# Antibody Fv variants against UniProt P56860

The target is the protein with UniProt accession P56860, possibly a single domain of it: MMTAEVRTPEQGGGPLTTEPRAPRSAPGHADASAPAFGPETDPRDIIRWALAAHPDLLMPSAFNLNGVVLLDLAAQAGYRGEVVFVDTGYHFPETLATRDRLESRYPELTFVTLNAGASPDDGQTPPDLYASDPDACCAARKVDPLQRYLKEQGPSALLNARSRDQASTRADIPFVEEGGARRRVNPLAHWTREQLEAYAAEHDLPVNPLYFDGFLSIGCWPCTRAVKPGEDARAGRWAGKGKTECGLWQGENKL

The starting Fv, with each chain numbered sequentially: VH: QVQLVQSGAEVKKPGASVKLSCKASGYTFTWYYINWVRQAPGKGLEWIARINPWGGSTYYNEKFKGRATLTADKSTSTAYMQLSSLRSEDTAVYFCARDRFWTGMDVWGQGTTVTVSS VL: DIVMTQSPSSLSASVGDRVTITCKASQDIRNIVAWYQQKPGKAPKALIYAASSLQSGVPDRFTGSGSGTDFTLTISSLQPEDFADYFCQQYNSEPYTFGGGTKVEIK

Predicted complex (target, then binder):
């Protein structure tokens, strides 16, 4: 059994008053109340709608470029909830340092770190599983702790940083995705990497330094490499292992 | 080879301005902050300000706000610092140094001596 | 501003000695501390980043340790080229600040 330890290093802000009309959430994730969003819709308007419709909204993040941009946009749009990060035990030190910088920059947010466990020898996860069975490693150290937390908290929607430009496996991501236990809201669905970089540069966002070494999708250090010129942004994830997505977006574990 | 090459020594009178340059080579200029740090004779190191050439954002030590101005020219990979209303206590060696947060100021320029005397 | 209190301000040592320099931050700065070596008339040279990580090309007789507010730089066996000034620096938050320096002199 994985143990989770919630750490909230900063006092989070309370809910903000907004002017948007609060659409009703439909049972079974029906989308009748969602506005018609398009490629030109400001992501902050999507976030404001999501906050009004889902006061229990949660934001999982691994603090990649998309996630950092979303975090800033969400804070501007009045998000004062939790930012949930899973510490798998295999993150780059640069990723942990990026989390710490973001905590300092956004004291109005509550940063929650979920721990996969202190040791691989807890009787459940063999050491070096990332090499021999990356799907089982990801399940034990990332998927299971996050799913347990989400079941305990019971949010009706998640705020996700996915965009269509990240990978071919994400080319059809909608702004609002129904199905599964909860809605998934993707305010950056139509933003390109060029737009994300321009935003991060303009706002001097704390971007993971590895991004500038060609690490365009950063996960655990055993399963992440810099991408080559012209490669898909996620080509550095699980290189040579036949895996392209974490279990968070697939099957019964889909967020 | 990663290098920061700074402009030559300057001698100024009180009340004047000076503009120092720091030319980067051997890496992508827009991917690193450029910091300016000074050292008065026989003294420690004092951080002045930094610029992010990526978007042009600056942050100034309060002690220098209003007197120091940082700019960066992406086309020449050169950072500049202008210091105005010079005083004798501004006599120092001025360094530029790059950083990308995690590894700190890993590469320094050779320094530029600025002497302010009547 | 975060004050970095470095001690001692100077020390005398012989080749082969173990040397320890300390820095204390006025508040928690996690591990976001660097150490620099400076010889007369030269720019600072980076030694350590993130409290304990060795910069490329720096000999492994230099070690850094600490977290939170208390940090140390240790030279395990002092060499002739190690007689220099040493500075700690926090880069946890702007304005970045340096310790007052430690002069390591030959005995």

All structures and outcomes described here are model predictions, and none comes from an experiment.

## The heavy-chain loops at target Asp204 and the nearby helices

Trial 1 substitutes heavy Arg50→His in CDR-H2, and the result is a far poorer predicted binder than the start. Arg50 forms a salt bridge with Asp204, in a loop of the target. Histidine is shorter and mostly uncharged at neutral pH, so it probably cannot stand in as a partner for that carboxylate. The variant has no reliable pose, which leaves its new contacts unknown.

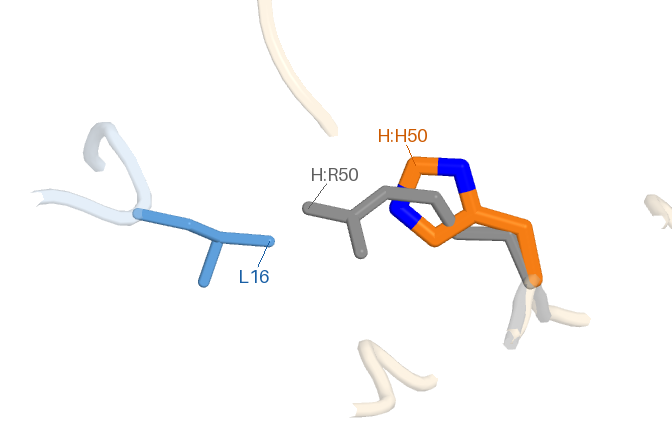
Heavy Arg50→His with the old binder laid onto the new pose, showing the old side chain in gray, the new one in orange and target Leu16 in blue. Dashes in these pictures mark polar contacts in a single prediction; some don't hold up in repeat predictions, and the text doesn't count them.

In trial 2, heavy Trp102→Tyr in CDR-H3 ranks better and becomes the running best. Both side chains rest against Pro93, Glu94 and Ala97 on a target helix. Tyrosine keeps a flat aromatic face while trimming bulk and adding a hydroxyl. It may fit this patch more comfortably, but the unchanged contacts do not explain the gain.

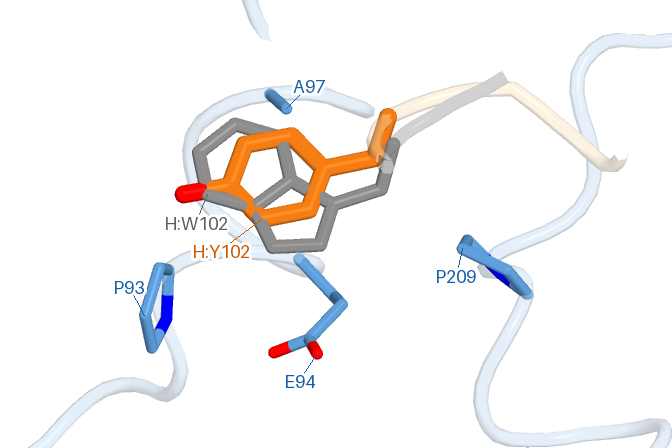
Heavy Trp102→Tyr with target Pro93, Glu94, Ala97 and Pro209.

Trial 3 moves to CDR-H1 with heavy Trp31→Asp, and the modelled interface deteriorates sharply. Trp31 lies against Phe212, a helical residue of the target, whereas the aspartate variant cannot be placed with confidence. A small, charged side chain is probably a poor cover for a phenyl ring, since it offers little nonpolar surface and is costly to remove from water.

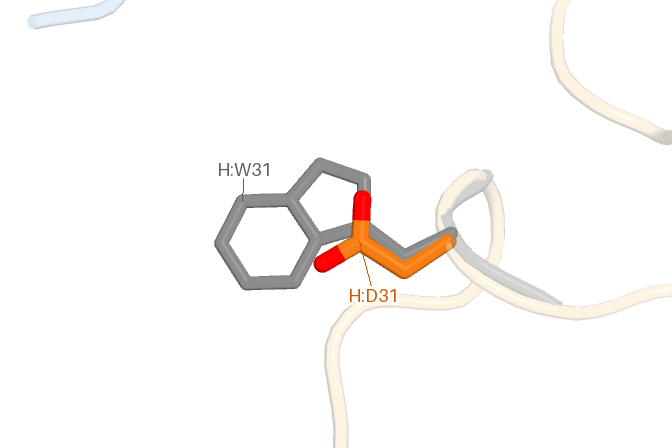
Heavy Trp31→Asp with the old binder overlaid on the new pose and no target residue near enough to draw.

Heavy Trp31→Met, in trial 4, also ranks far worse than the running best. No dependable pose shows whether the contact with target Phe212 survives. Methionine is nonpolar but flexible and has no ring, which suggests that hydrophobicity alone is not enough here.

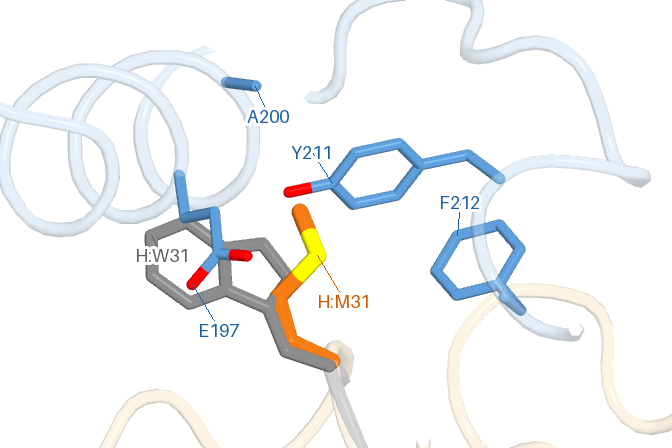
Heavy Trp31→Met with target Glu197, Ala200, Tyr211 and Phe212, the old binder overlaid on the new pose.

Trial 5, heavy Asn52→Gln in CDR-H2, is computed to be strongly unfavorable. Asn52 hydrogen-bonds to target Asp204, the residue that heavy Arg50 also engages. Glutamine carries the same amide one methylene farther out. The variant's placement is uncertain, but a reasonable inference is that this hydrogen bond depends on reach as well as on the chemical group.

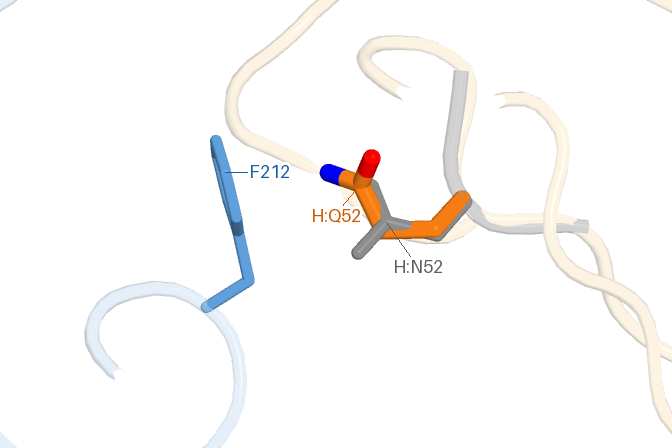
Heavy Asn52→Gln with target Phe212, the old binder overlaid on the new pose.

With heavy Trp54→Phe in trial 6, the Fv is a much poorer predicted binder. This CDR-H2 tryptophan spreads across target Glu197, Ala200 and Ala201 on a helix and also reaches Val207 and Phe212. The phenylalanine variant gives no trustworthy pose. Its single ring may be too small to span that surface, where the short alanine side chains leave room for a broad indole.

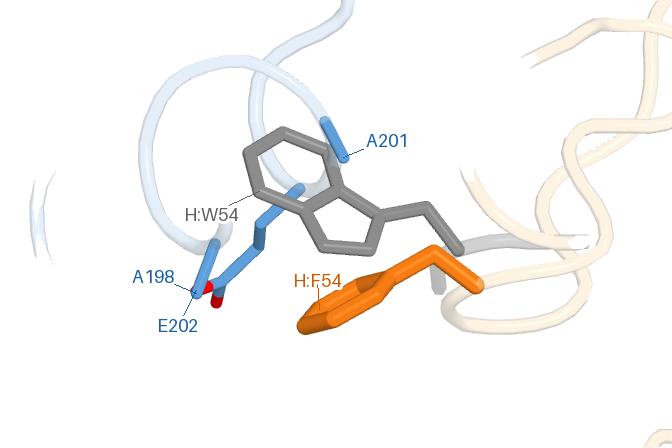
Heavy Trp54→Phe with target Ala198, Ala201 and Glu202, the old binder overlaid on the new pose.

Trial 7 makes the substitution heavy Tyr102→His, which ranks far worse. Tyrosine's packing against target Pro93, Glu94 and Ala97 gives way to an ill-defined complex. Since both tryptophan and tyrosine sit on this patch, the smaller, more polar imidazole probably supplies too little nonpolar surface for the proline and alanine.

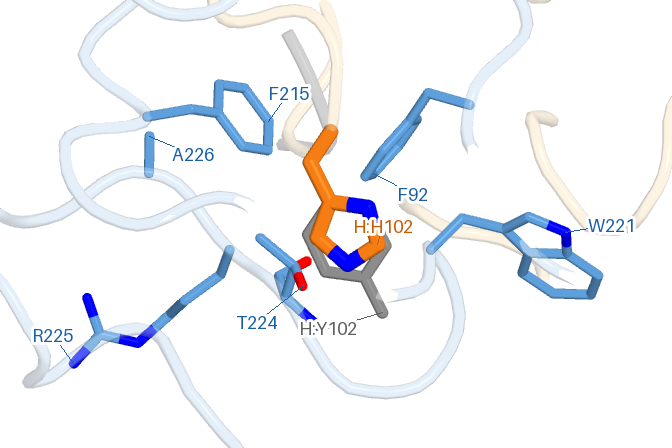
Heavy Tyr102→His with target Phe92, Phe215, Trp221, Thr224, Arg225 and Ala226, the old binder overlaid on the new pose.

## CDR-H1 and target Phe212

Trial 8 introduces heavy Trp31→Phe, and the modelled interface improves. The running best now carries heavy Phe31 along with Tyr102. Phenylalanine meets target Phe212 just as tryptophan does, so the contacts alone do not account for the difference. Taken with the aspartate and methionine variants, the result suggests that this position favors an aromatic ring, with the compact one perhaps fitting more neatly.

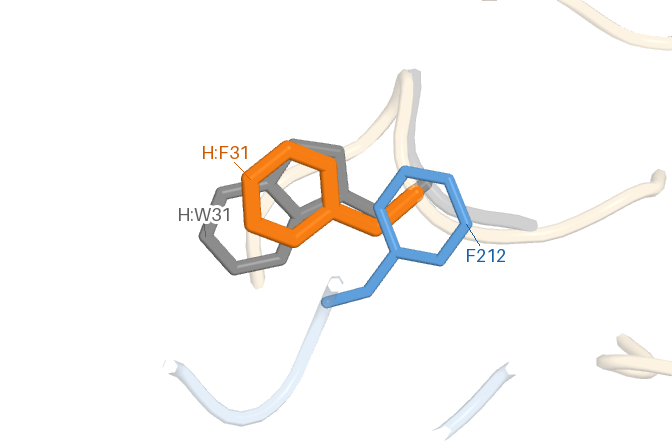
Heavy Trp31→Phe with target Phe212.

In trial 9, heavy Phe31→Lys is computed to be highly unfavorable. The substitution removes the ring that lies against target Phe212, and no convincing arrangement replaces it. Lysine has a long aliphatic stem, but it is flexible and ends in a charge. Acidic, basic and neutral nonaromatic side chains all fare badly here, so the missing ring is the simplest shared explanation.

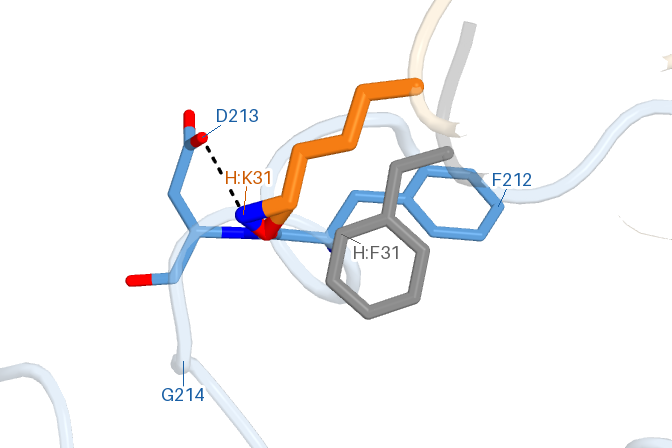
Heavy Phe31→Lys with target Phe212, Asp213 and Gly214.

## CDR-H3 along the target helix at Ala97

Heavy Phe101→Tyr, the substitution in trial 10, yields a far poorer predicted binder. Heavy Phe101 leans on target Ala97 and Arg101, and tyrosine adds only a hydroxyl at the tip of the ring. That group might be crowded or buried without a partner, although the variant's pose is too uncertain to tell.

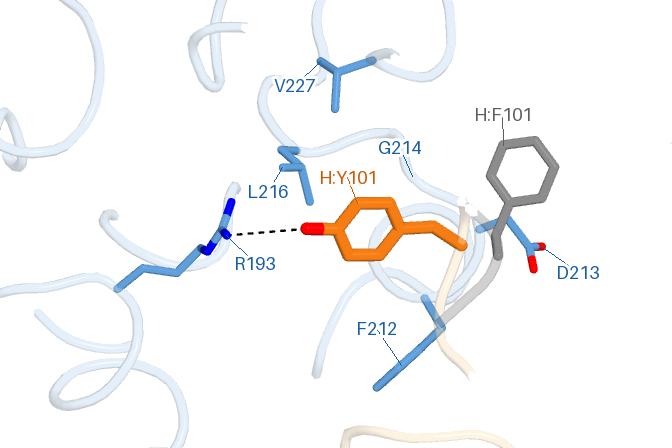
Heavy Phe101→Tyr with target Arg193, Phe212, Asp213, Gly214, Leu216 and Val227, the old binder overlaid on the new pose.

Trial 11 combines heavy Phe101→Trp with heavy Thr103→Tyr. The pair ranks better, and both substitutions join the running best. Trp101 keeps the contacts with target Ala97 and Arg101, now using a broader ring system. Thr103 has no consistent contact with the target, whereas Tyr103 hydrogen-bonds to target Glu94 and lies against both Glu94 and Pro209. Nearby, heavy Arg100 gains a hydrogen bond to the backbone of target Pro209.

The longer tyrosine appears to bridge two helical segments that threonine cannot reach. That is a plausible source of the gain, but neither substitution is tested alone, so the credit belongs to the pair.

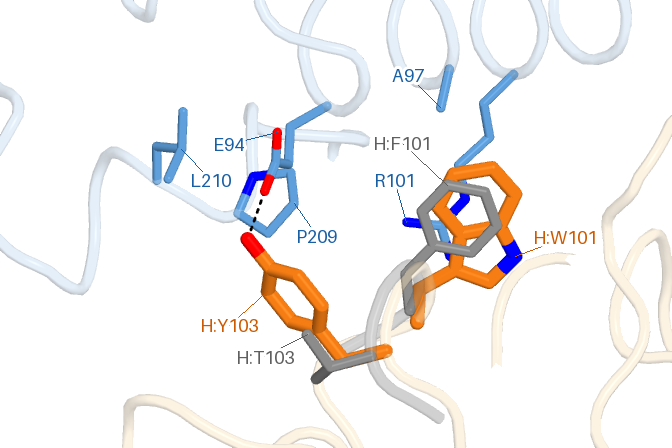
Heavy Phe101→Trp and heavy Thr103→Tyr with target Glu94, Ala97, Arg101, Pro209 and Leu210.

## CDR-H3 and the target's acidic residues

Trial 12 pairs heavy Arg50→Gln with heavy Trp101→Phe, and the modelled interface deteriorates severely. Glutamine can donate hydrogen bonds but lacks the charge for a salt bridge with target Asp204, while phenylalanine offers less surface to target Ala97 and Arg101. The new contacts cannot be read reliably. Trial 1 makes the loss of arginine a likely contributor, though the two effects cannot be separated here.

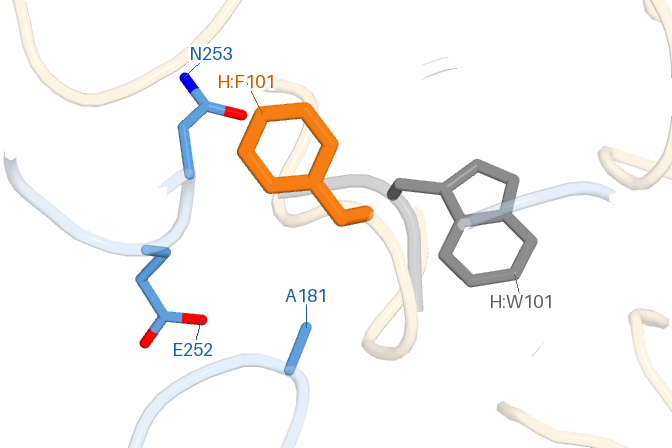
Heavy Trp101→Phe with target Ala181, Glu252 and Asn253, the old binder overlaid on the new pose.

In trial 13, heavy Tyr102→Glu ranks far worse than the running best. The ring that covers target Pro93, Glu94 and Ala97 is gone, and the complex has no well-supported geometry. Repulsion from target Glu94 could play a part. As with histidine, however, losing a large aromatic face may be explanation enough.

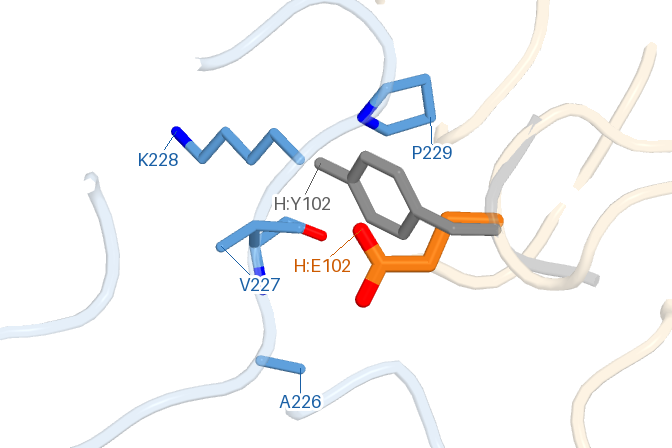
Heavy Tyr102→Glu with target Ala226, Val227, Lys228 and Pro229, the old binder overlaid on the new pose.

Trial 14 changes both chains, with heavy Trp101→Phe and light Arg30→Leu, and is computed to be very unfavorable. In the running best, light Arg30 in CDR-L1 rests against target Asp100, forms a salt bridge with it and hydrogen-bonds to target Ser104. It also sits near the like charge of target Arg7. Leucine would relieve that repulsion but give up both polar interactions, while the heavy-chain substitution shrinks the ring on target Ala97 and Arg101. The variant has no secure pose, and neither substitution can be blamed individually. Heavy Trp101→Phe also appears in trial 12, but there too it accompanies the loss of an arginine.

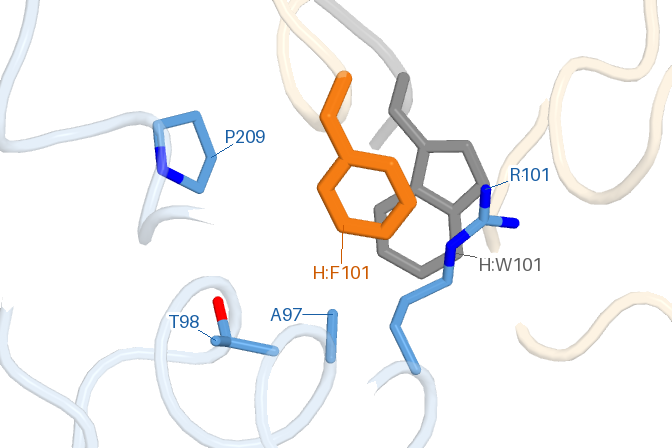
Heavy Trp101→Phe with target Ala97, Thr98, Arg101 and Pro209.

Trial 15, heavy Arg100→Tyr in CDR-H3, gives a much poorer predicted binder. This arginine forms a salt bridge with target Asp213, hydrogen-bonds to the backbone of target Pro209, and lies along Pro209 and Phe212. Where the tyrosine would sit is unresolved. Its ring could in principle provide packing, but it probably cannot replace a side chain that supplies charge, hydrogen bonding and packing together.

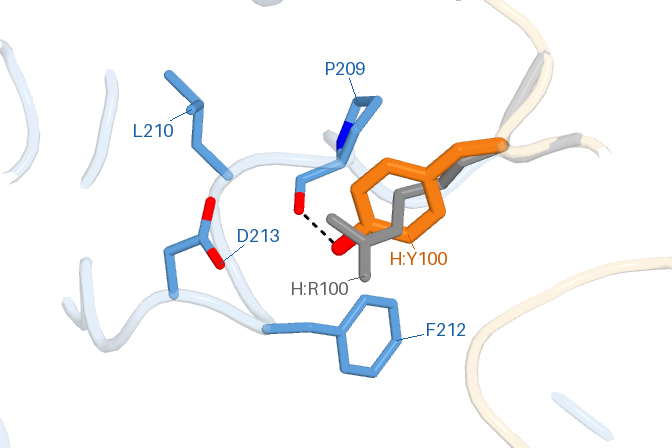
Heavy Arg100→Tyr with target Pro209, Leu210, Phe212 and Asp213.

## The interface as a whole

The best design of the series is the one from trial 11, which ranks far better than the start and has a confidently predicted interface. It carries heavy Trp31→Phe, Phe101→Trp, Trp102→Tyr and Thr103→Tyr, with the light chain unchanged.

Its sequence: VH: QVQLVQSGAEVKKPGASVKLSCKASGYTFTFYYINWVRQAPGKGLEWIARINPWGGSTYYNEKFKGRATLTADKSTSTAYMQLSSLRSEDTAVYFCARDRWYYGMDVWGQGTTVTVSS VL: DIVMTQSPSSLSASVGDRVTITCKASQDIRNIVAWYQQKPGKAPKALIYAASSLQSGVPDRFTGSGSGTDFTLTISSLQPEDFADYFCQQYNSEPYTFGGGTKVEIK

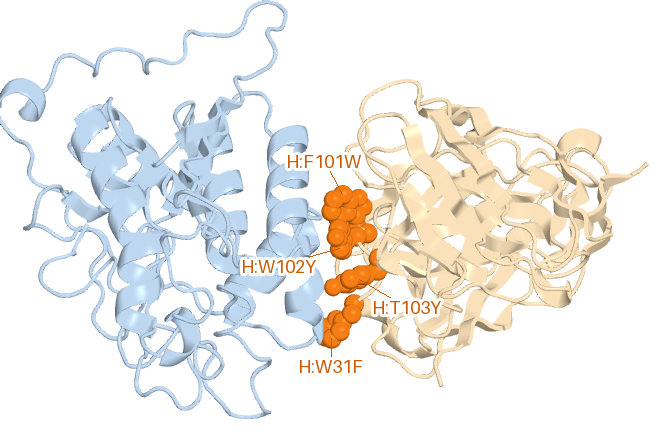
The whole final complex, with the target in pale blue, the binder in pale orange and the side chains that differ from the start as orange spheres.

Against this target, the predictions favor arginines opposite the aspartates: heavy Arg50 for target Asp204, heavy Arg100 for target Asp213, and light Arg30 for target Asp100, although the last is changed only as part of a pair. Around target Asp204 they also favor the short amide of heavy Asn52. Heavy Tyr33 and Ser57 contact the same aspartate but are never varied.

For packing, the predictions favor aromatic rings matched to each site. That means phenylalanine at heavy 31 against target Phe212, tryptophan at heavy 54 over target Ala200 and Ala201, and tyrosine at heavy 102 on target Pro93, Glu94 and Ala97. Heavy Trp101 and Tyr103 are favored together, linking the target's Ala97 helix to its Pro209.

The changes to avoid, on these predictions, are removing the arginines, lengthening heavy Asn52, putting a nonaromatic side chain at heavy 31, and placing a smaller polar or acidic one at heavy 102. Nor should aromatics be treated as interchangeable: tyrosine is favored at heavy 102 but strongly disfavored at heavy 101, and the tryptophan-to-phenylalanine substitution that helps at heavy 31 is computed to be very costly at heavy 54.